User: The target is glycerol dehydratase reactivase beta/small subunit family protein, from unclassified Haladaptatus, and the binder is a 66-residue miniprotein.
Target sequence: MSNTVPSLRPQILVYHHGGRCDVLDFVEYGIEEEGVPWQVERIPRDELLMVANMAAEDSRLGIGIAIGDGNPSRIVLQHERMPEEQPIFDLSSPTTTQARLLGANSARLAKRTPLKRIRE
Starting binder sequence: MEDVVAKIRSMSKPEAEQFAAEIVRRLKERPEDDEEVGRLMVELYRLKILNGIKFSPEVRRILQKI

Predicted complex (target, then binder):
Amino acid sequence: MSNTVPSLRPQILVYHHGGRCDVLDFVEYGIEEEGVPWQVERIPRDELLMVANMAAEDSRLGIGIAIGDGNPSRIVLQHERMPEEQPIFDLSSPTTTQARLLGANSARLAKRTPLKRIRE
Amino acid sequence: MEDVVAKIRSMSKPEAEQFAAEIVRRLKERPEDDEEVGRLMVELYRLKILNGIKFSPEVRRILQKI
Repeated sequence: MSNTVPSLRPQILVYHHGGRCDVLDFVEYGIEEEGVPWQVERIPRDELLMVANMAAEDSRLGIGIAIGDGNPSRIVLQHERMPEEQPIFDLSSPTTTQARLLGANSARLAKRTPLKRIRE
Repeated sequence: MEDVVAKIRSMSKPEAEQFAAEIVRRLKERPEDDEEVGRLMVELYRLKILNGIKFSPEVRRILQKI
């Protein structure tokens, strides 16, 4: 059973497992740079593919991000129309640069502008 | 634009699948061209999001590598 409530505003939803961390900060910087509204909520669940899918379904923009601060850390970008097991990006141990690019790409999906390449 | 969105939504599934295959072909031609890859990625996801095609195993494999 979910504790989340679907957002009534058109926002990208960012669900993070743990406390605030550098990965989360840089995801937010990336979204902000692209000018799309977002909301952050703490969802302490380990099933990050499921959490990203929930965030996407809860988002009126259909776009969700899940952040796990485990070892390894992980960040997942998802759209509500994608199968849960096929996220758009699924990054293990992301750098802050990669996190920022993923954030920008979530906004770019919403705007339908070209995605930025995220190289490992 | 509205023209591109309407066109994608109106494609038949075989037509959209053929378009996706063409996008994958172009991705393979210039895999180091970050700007072109980014443009092709958004077009490919647009097909999924607006038309609802299923991605083939080849499409999924290519998307995982880029």
The structures and the effects on binding are both computed, and no experiment has tested them. The first mutant carries p.Gly52Glu. What does Gly52 do, and what follows from the change?

Expert: Gly52 sits in a binder loop and makes no steady contact with the target. Even so, the mutant scores far below the parent, which stays the starting design. The model no longer settles on a trustworthy placement for the binder, so there are no new contacts to read. The old contacts don't explain the drop. Perhaps this loop has no room for a large, charged side chain where glycine had none.

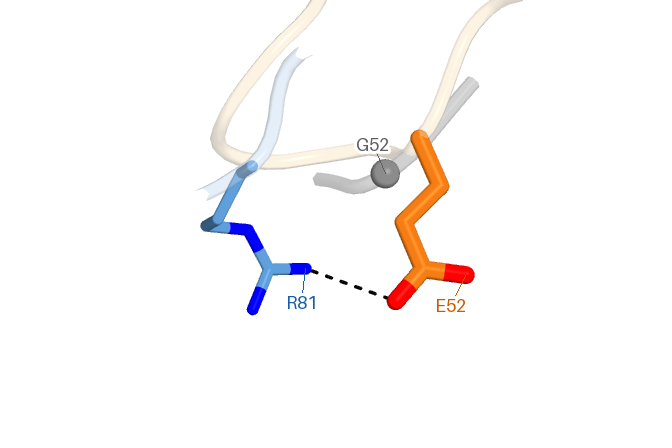
p.Gly52Glu in close-up, with the old side chain in gray, the new one in orange and the target's Arg81 in blue. These views use one predicted model apiece and draw its polar contacts as dashes; only those that persist from model to model count as bonds in the text.

User: Next is p.Gly38Phe, in the binder's third helix. What is Gly38 doing there?

Expert: Its backbone is hydrogen-bonded to the backbone of the target's Leu115, so helix and target run very close together at this point. The mutant is far inferior by the score, and the parent is unchanged. Again the model gives no placement worth trusting. Phenylalanine is nonpolar, like much of the surface nearby, so size is the likelier problem: a bulky ring probably can't fit where the two backbones meet.

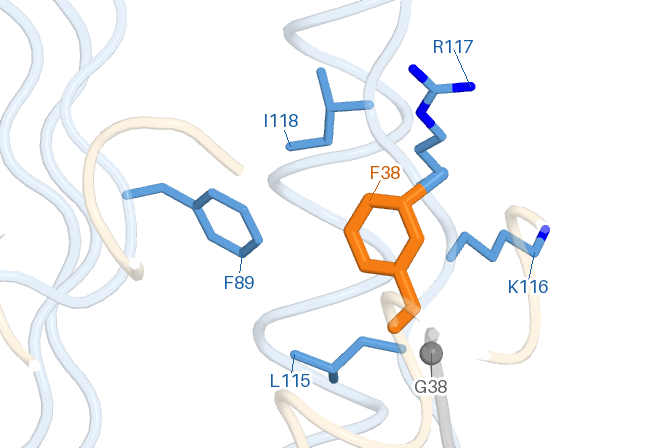
p.Gly38Phe beside the target's Phe89, Leu115, Lys116, Arg117 and Ile118.

User: What about p.Asp34Val, near the start of the same helix?

Expert: Asp34 forms salt bridges with two target arginines, Arg117 and Arg119, and also lies against Arg117. The mutant comes out behind in the prediction, so Asp34 stays. The binder's placement becomes uncertain, and no replacement contacts can be named. The likely reason is charge: valine is neutral and can't pair with either arginine.

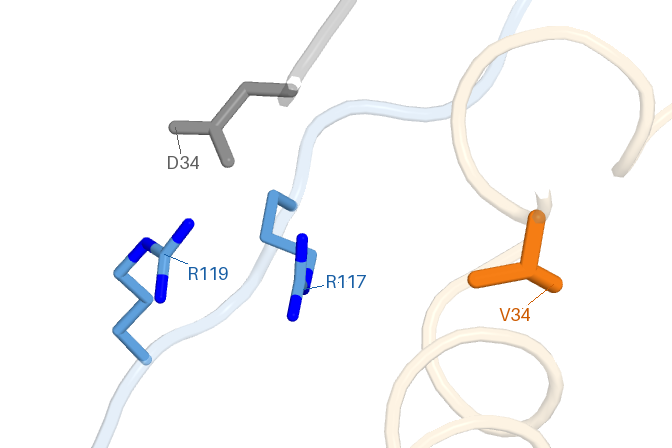
p.Asp34Val, laid onto the earlier design's pose, with the target's Arg117 and Arg119.

User: The next mutant has p.Pro31Thr, in the loop just before that helix. What does Pro31 contribute?

Expert: Its backbone hydrogen-bonds to the target's Arg117. The mutant scores level with the parent, which is kept. Thr31 makes the same backbone hydrogen bond, which probably explains why so little changes: the contact doesn't depend on the side chain.

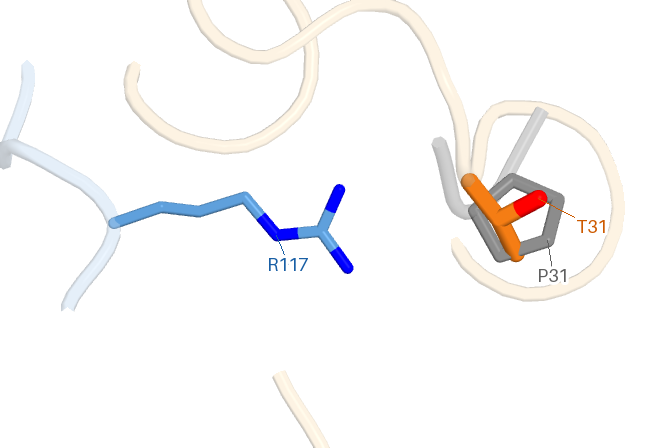
p.Pro31Thr next to the target's Arg117.

User: Now p.Val42Phe, in the middle of helix 3. What does Val42 touch?

Expert: It packs against the target's Arg112, Thr113 and Pro114. With phenylalanine there, the mutant is predicted to bind better, and it becomes the new parent. Phe42 keeps all three contacts and adds Leu115. Around it, the binder's Val5 now packs on Arg112, the Arg46 side chain hydrogen-bonds to the backbone of the target's Leu109, and Ile49 reaches Met82. Arg39 loses Pro114, and Met41 loses Leu115. The likely gain is from a larger nonpolar surface covering this stretch of the target.

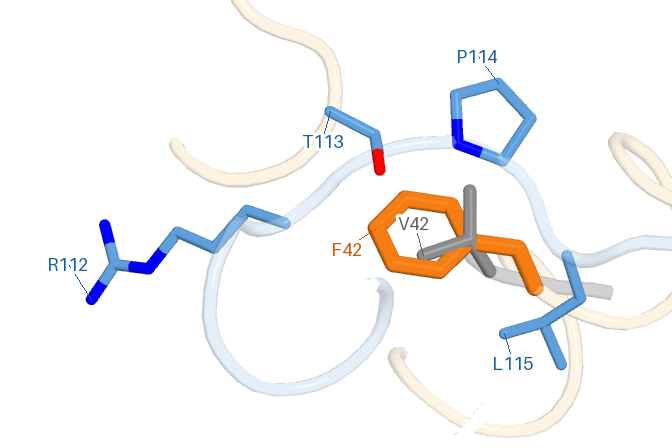
p.Val42Phe against the target's Arg112, Thr113, Pro114 and Leu115.

User: The next mutant carries two changes, p.Glu32Leu and p.Arg60Met. Where are those residues?

Expert: Glu32 is in the loop before helix 3, in only slight contact with the target's Arg117 and Arg119. Arg60 is in helix 4 and packs on Gln86. Together the changes make computed binding go down, and the parent keeps both old residues. Met60 still packs on Gln86, while Leu32 grazes Arg117 alone. Elsewhere the Pro31 backbone bond to Arg117 is lost, as are the Val5 and Arg46 contacts gained with Phe42. Removing an acid near two arginines may hurt, but the pair can't be separated here.

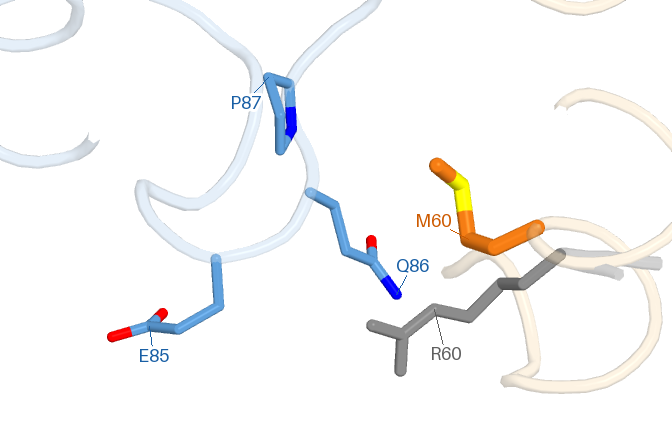
p.Arg60Met, one of the mutant's two changes, near the target's Glu85, Gln86 and Pro87.

User: And p.Val37Asn, back in helix 3?

Expert: Val37 packs on the target's Arg117. The mutant scores far below the parent, so valine remains. The model loses confidence in where the binder sits. Asparagine is close to valine in size but polar, which suggests that this spot favors a nonpolar side chain.

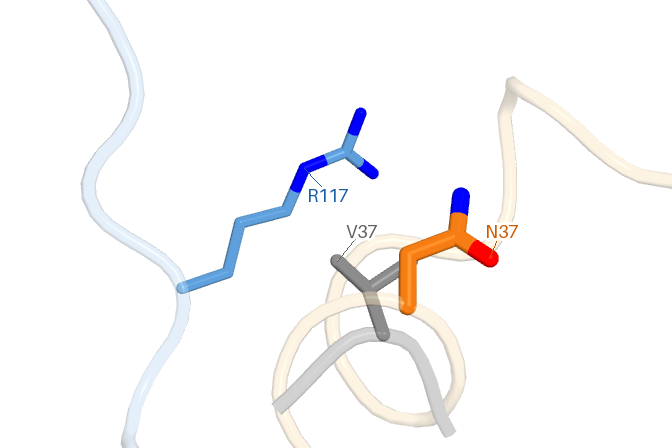
p.Val37Asn, laid onto the earlier design's pose, with the target's Arg117.

User: Then p.Lys48His, further along that helix. What does the lysine rest on?

Expert: It packs on the target's Met82 and Pro83. The histidine mutant is inferior by the score, and Lys48 is retained. His48 does gain a side-chain hydrogen bond to the backbone of Arg81 and still packs on Met82, but it no longer reaches Pro83. Val5, Arg46 and Ile49 also lose their contacts with Arg112, Leu109 and Met82. One new polar contact probably doesn't make up for that lost packing.

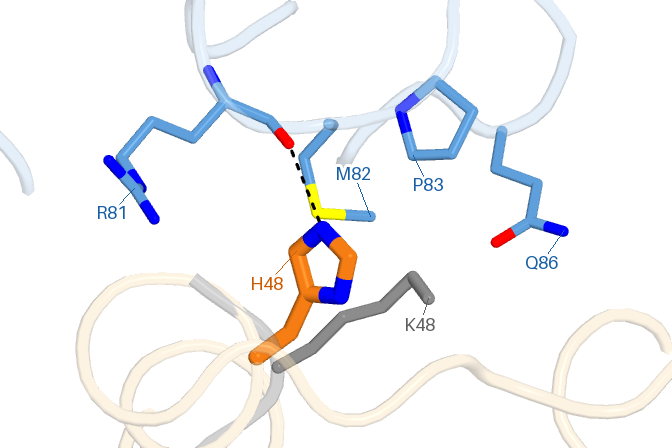
p.Lys48His among the target's Arg81, Met82, Pro83 and Gln86.

User: The next mutant pairs p.Asp34Glu with p.Ile66Leu, so the acid at 34 stays an acid. What does Ile66 do?

Expert: Ile66, at the binder's end, touches the target's Arg117 and Ile118 only lightly, while Asp34 holds its salt bridges to Arg117 and Arg119. The double mutant comes out far behind in the prediction, and the parent stands. Glu34 keeps the bridge to Arg117 but loses the one to Arg119. Leu66 gains a backbone-to-backbone hydrogen bond with Ile118, and Arg39, Met41 and Tyr45 pick up packing, while Val5 loses Arg112 and Phe42 loses Thr113. The longer acid may suit the arginine pair less well, though the two changes came together and the contacts don't account for so large a fall.

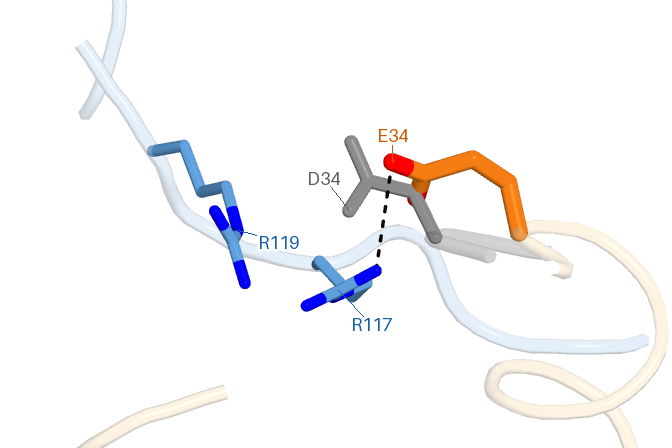
p.Asp34Glu, one of the mutant's two changes, with the target's Arg117 and Arg119.

User: Position 37 comes up again, this time as p.Val37Pro. Proline is nonpolar too, so how does it fare?

Expert: The residue being replaced is still the valine that packs on the target's Arg117. The mutant is predicted to bind far worse, and Val37 is kept. No dependable placement comes out of the model. Being nonpolar is evidently not enough. Proline tends to disrupt a helix, and position 37 lies within one, so the helix itself may suffer.

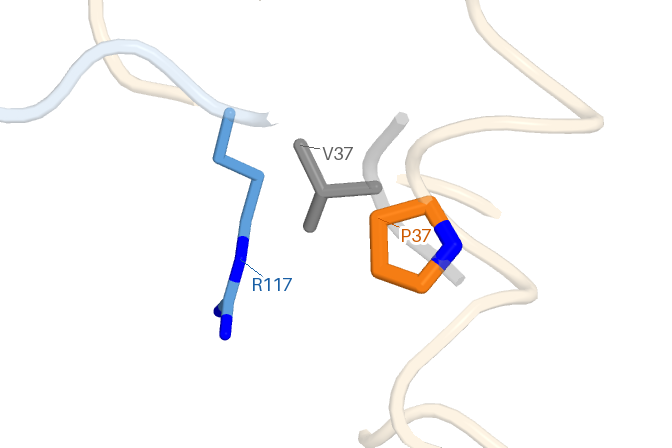
p.Val37Pro near the target's Arg117.

User: Next, p.Asp34His and p.Tyr45Leu are made together. What does Tyr45 hold?

Expert: Tyr45, in helix 3, packs on the target's Met82 and Ile88, and its side chain hydrogen-bonds to the backbone of Ile88. Asp34 still bridges Arg117 and Arg119. The double mutant scores far below the parent, which doesn't change. The binder's placement can't be trusted any more. Losing the acid facing two arginines is a likely part of the cost, since valine at 34 also does worse on its own. How much leucine adds can't be told.

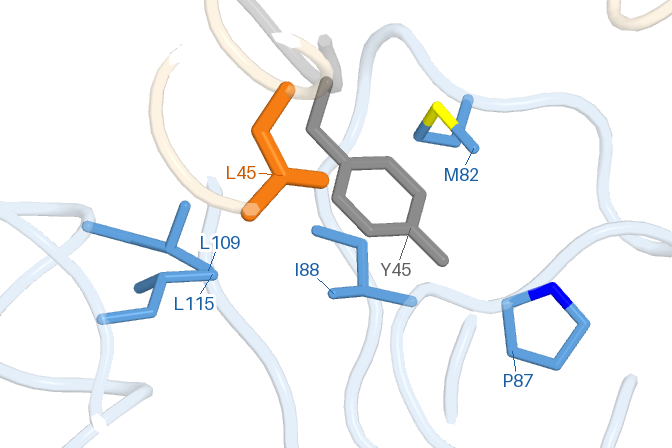
p.Tyr45Leu, one of the mutant's two changes, laid onto the earlier design's pose, with the target's Met82, Pro87, Ile88, Leu109 and Leu115.

User: What happens with p.Met41Ile, one nonpolar residue for another?

Expert: Met41 packs on the target's Phe89 from the middle of helix 3. With isoleucine, computed binding goes down by a large margin, and methionine stays. The model finds no convincing pose. Polarity can't be the reason, as both side chains are nonpolar. Methionine's longer, more flexible chain may fit better against Phe89, but the contacts don't settle it.

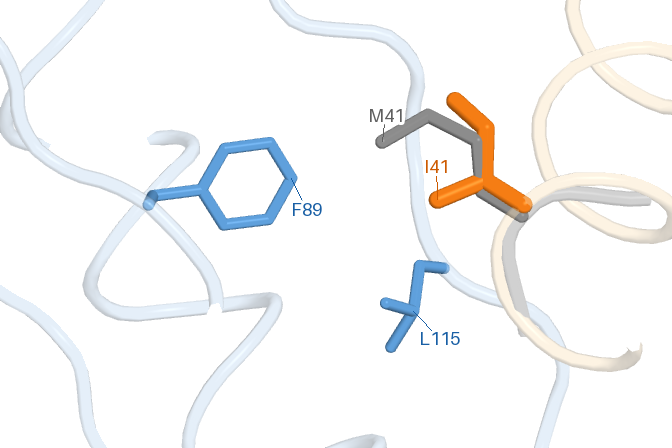
p.Met41Ile with the target's Phe89 and Leu115.

User: Now a change near the binder's start, p.Glu2Asp. Is Glu2 in contact with anything?

Expert: It has no steady contact with the target. The mutant is superior by the score and becomes the parent, now carrying Asp2 as well as Phe42. Asp2 forms a salt bridge with the target's Arg112, while Val5 loses its packing on Arg112 and Arg46 its hydrogen bond to Leu109. The charge is the same as before, so the likely benefit is that the shorter acid is placed where it can pair with the arginine.

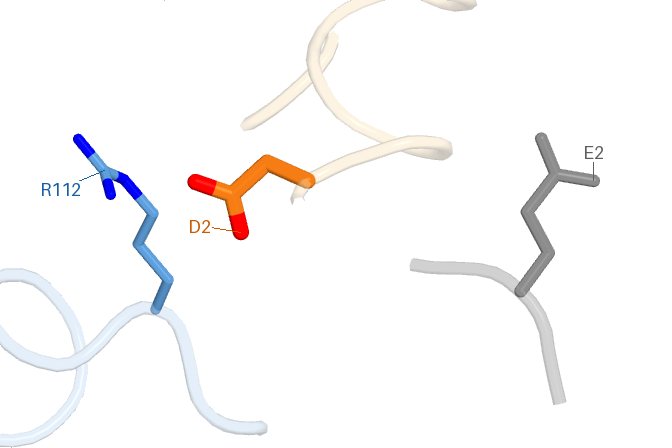
p.Glu2Asp with the target's Arg112, the old binder laid onto the new pose.

User: Helix 4 returns with p.Arg60Tyr. What is Arg60 touching in this parent?

Expert: It packs on the target's Gln86. The tyrosine mutant comes out ahead in the prediction, and Tyr60 is carried forward. The ring packs on both Gln86 and Pro87, and its side chain hydrogen-bonds to the backbone of Pro87. Nearby, Phe55 packs on Met82 and makes a backbone hydrogen bond to Gln86, and the Gln64 side chain bonds to the backbone of Ile88. Tyrosine probably suits this loop because it offers a broad aromatic face and a polar group at once.

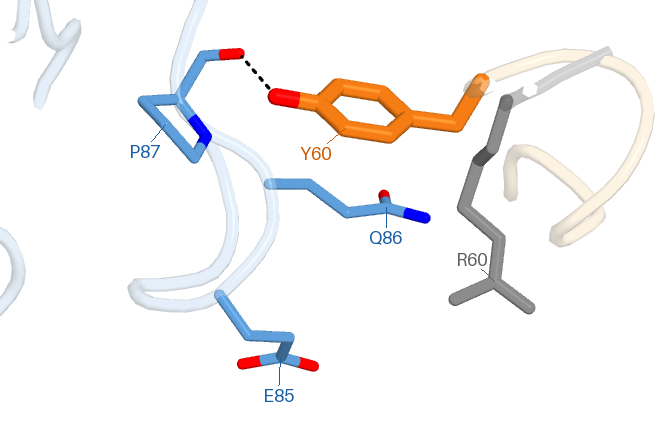
p.Arg60Tyr at the target's Glu85, Gln86 and Pro87.

User: And p.Val37Arg?

Expert: Val37 is still packed on the target's Arg117. The mutant is predicted to bind worse, so the parent keeps its valine. Arg37 also packs on Arg117, but this sets two positive charges close together, which is the likely penalty. Phe42 shifts as well, losing Thr113 and Pro114 while gaining Leu109, and Tyr45 picks up Leu115.

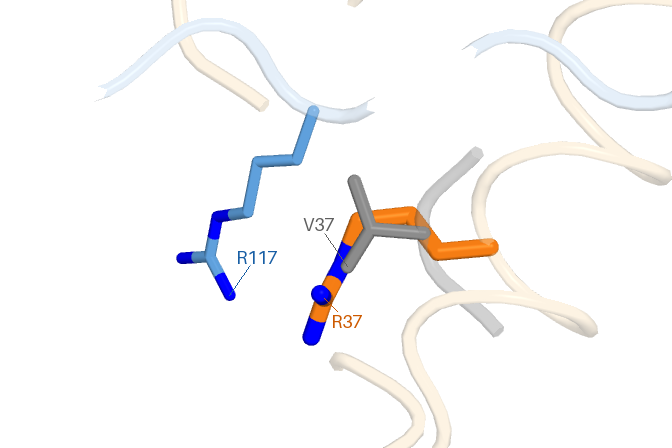
p.Val37Arg facing the target's Arg117.

User: The next mutant combines p.Asp34Asn with p.Gln64Ile. What is at stake at each position?

Expert: Asp34 has its salt bridges to the target's Arg117 and Arg119, and the Gln64 side chain, in helix 4, has its hydrogen bond to the backbone of Ile88. The mutant is far inferior by the score, and both residues stay. The model offers no reliable pose. Asparagine is nearly the same size as aspartate but uncharged, and isoleucine can't make a side-chain hydrogen bond. Either loss could matter, and the pair doesn't show which weighs more.

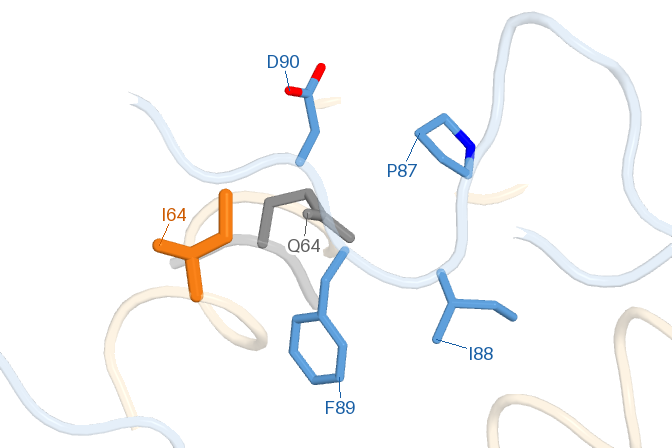
p.Gln64Ile, one of the mutant's two changes, near the target's Pro87, Ile88, Phe89 and Asp90.

User: What if the new tyrosine is replaced, with p.Tyr60Glu?

Expert: Tyr60 packs on the target's Gln86 and Pro87 and hydrogen-bonds to the backbone of Pro87. The glutamate mutant scores far below the parent, and tyrosine remains. Confidence in the binder's placement is gone. Glutamate lacks the aromatic surface, and its negative charge would sit near the target's own Glu85, so both may count against it.

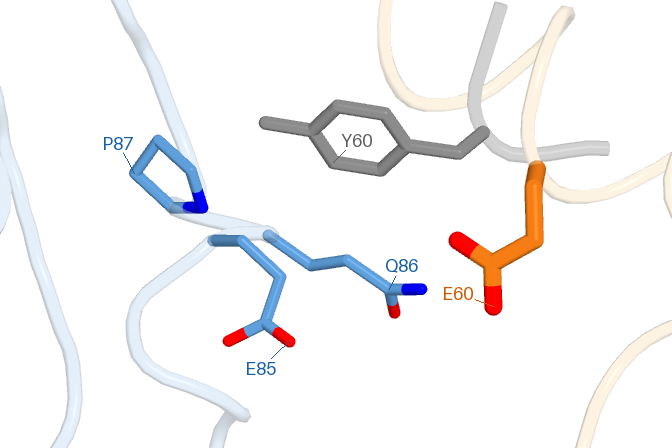
p.Tyr60Glu with the target's Glu85, Gln86 and Pro87.

User: Then p.Tyr45Phe and p.Ile66Ala together. What do those two residues do in this parent?

Expert: Tyr45 packs on the target's Met82 and Ile88, with its side chain hydrogen-bonded to the backbone of Ile88. Ile66 makes a backbone hydrogen bond to Arg117. With both changes, computed binding goes up, and the double mutant becomes the parent. Phe45 gives up the hydrogen bond but packs on Met82, Ile88 and Leu115, while Ala66 has only a light touch on Arg117 and Ile118. Wider packing by a fully nonpolar ring may be what helps, but neither change is tested alone.

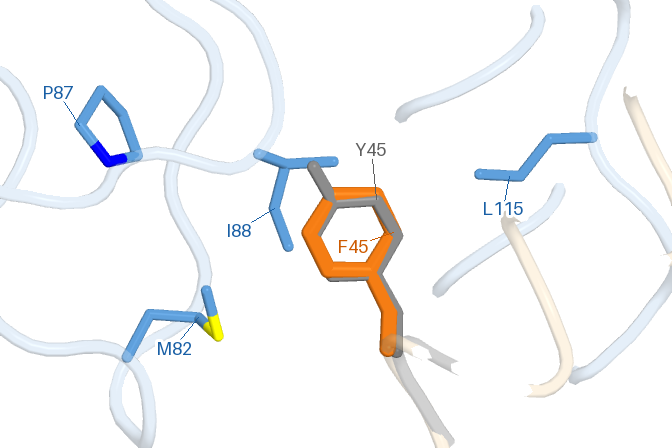
p.Tyr45Phe, one of the mutant's two changes, with the target's Met82, Pro87, Ile88 and Leu115.

User: And p.Lys48Met, at a position already tried as histidine?

Expert: Lys48 again packs on the target's Met82 and Pro83. The methionine mutant comes out behind in the prediction, and lysine is kept. Met48 holds on to Met82 but loses Pro83, as histidine does. Ile49 gains Met82, while Phe55 loses it and the Glu32 backbone loses its hydrogen bond to Arg119. Lysine's long chain, ending in a charge, seems to suit this edge better than a purely nonpolar one.

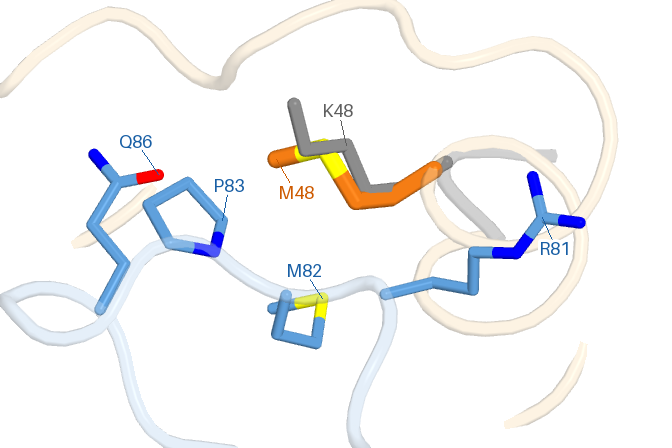
p.Lys48Met among the target's Arg81, Met82, Pro83 and Gln86.

User: Which design stands as the best, then?

Expert: It is the parent with p.Glu2Asp, p.Val42Phe, p.Tyr45Phe, p.Arg60Tyr and p.Ile66Ala, and it is predicted to bind far better than the starting design.
Final binder sequence: MDDVVAKIRSMSKPEAEQFAAEIVRRLKERPEDDEEVGRLMFELFRLKILNGIKFSPEVYRILQKA

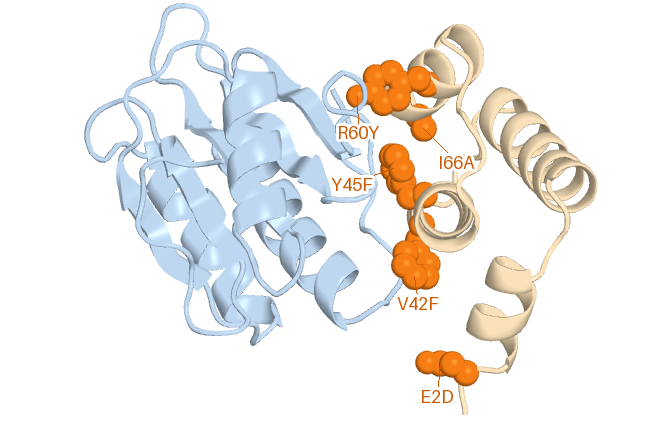
The whole final complex, with the target in pale blue, the binder in pale orange and the side chains that differ from the start as orange spheres.

User: What does this target want from a binder?

Expert: The predictions favor a third helix laid along the target's 112 to 119 stretch, with nonpolar side chains facing it. Position 42 does best with a large aromatic ring, over Arg112 to Leu115. Position 41 favors methionine against Phe89, and isoleucine is no substitute. Position 45 seems to suit phenylalanine, though that evidence comes from a paired change. Position 37 calls for valine: polar, charged and helix-disrupting replacements all do worse.

The target's arginines favor acids. Asp34 answers Arg117 and Arg119, and no replacement tried there does better, although only valine is tested alone. Asp2 pairs with Arg112. At the other edge, Tyr60 suits Gln86 and Pro87, and Lys48 suits Met82 and Pro83.

The things to avoid are bulk at Gly38, glutamate at Gly52 or position 60, and positive charge at position 37, facing Arg117. Position 31 tolerates threonine, since its contact comes from the backbone.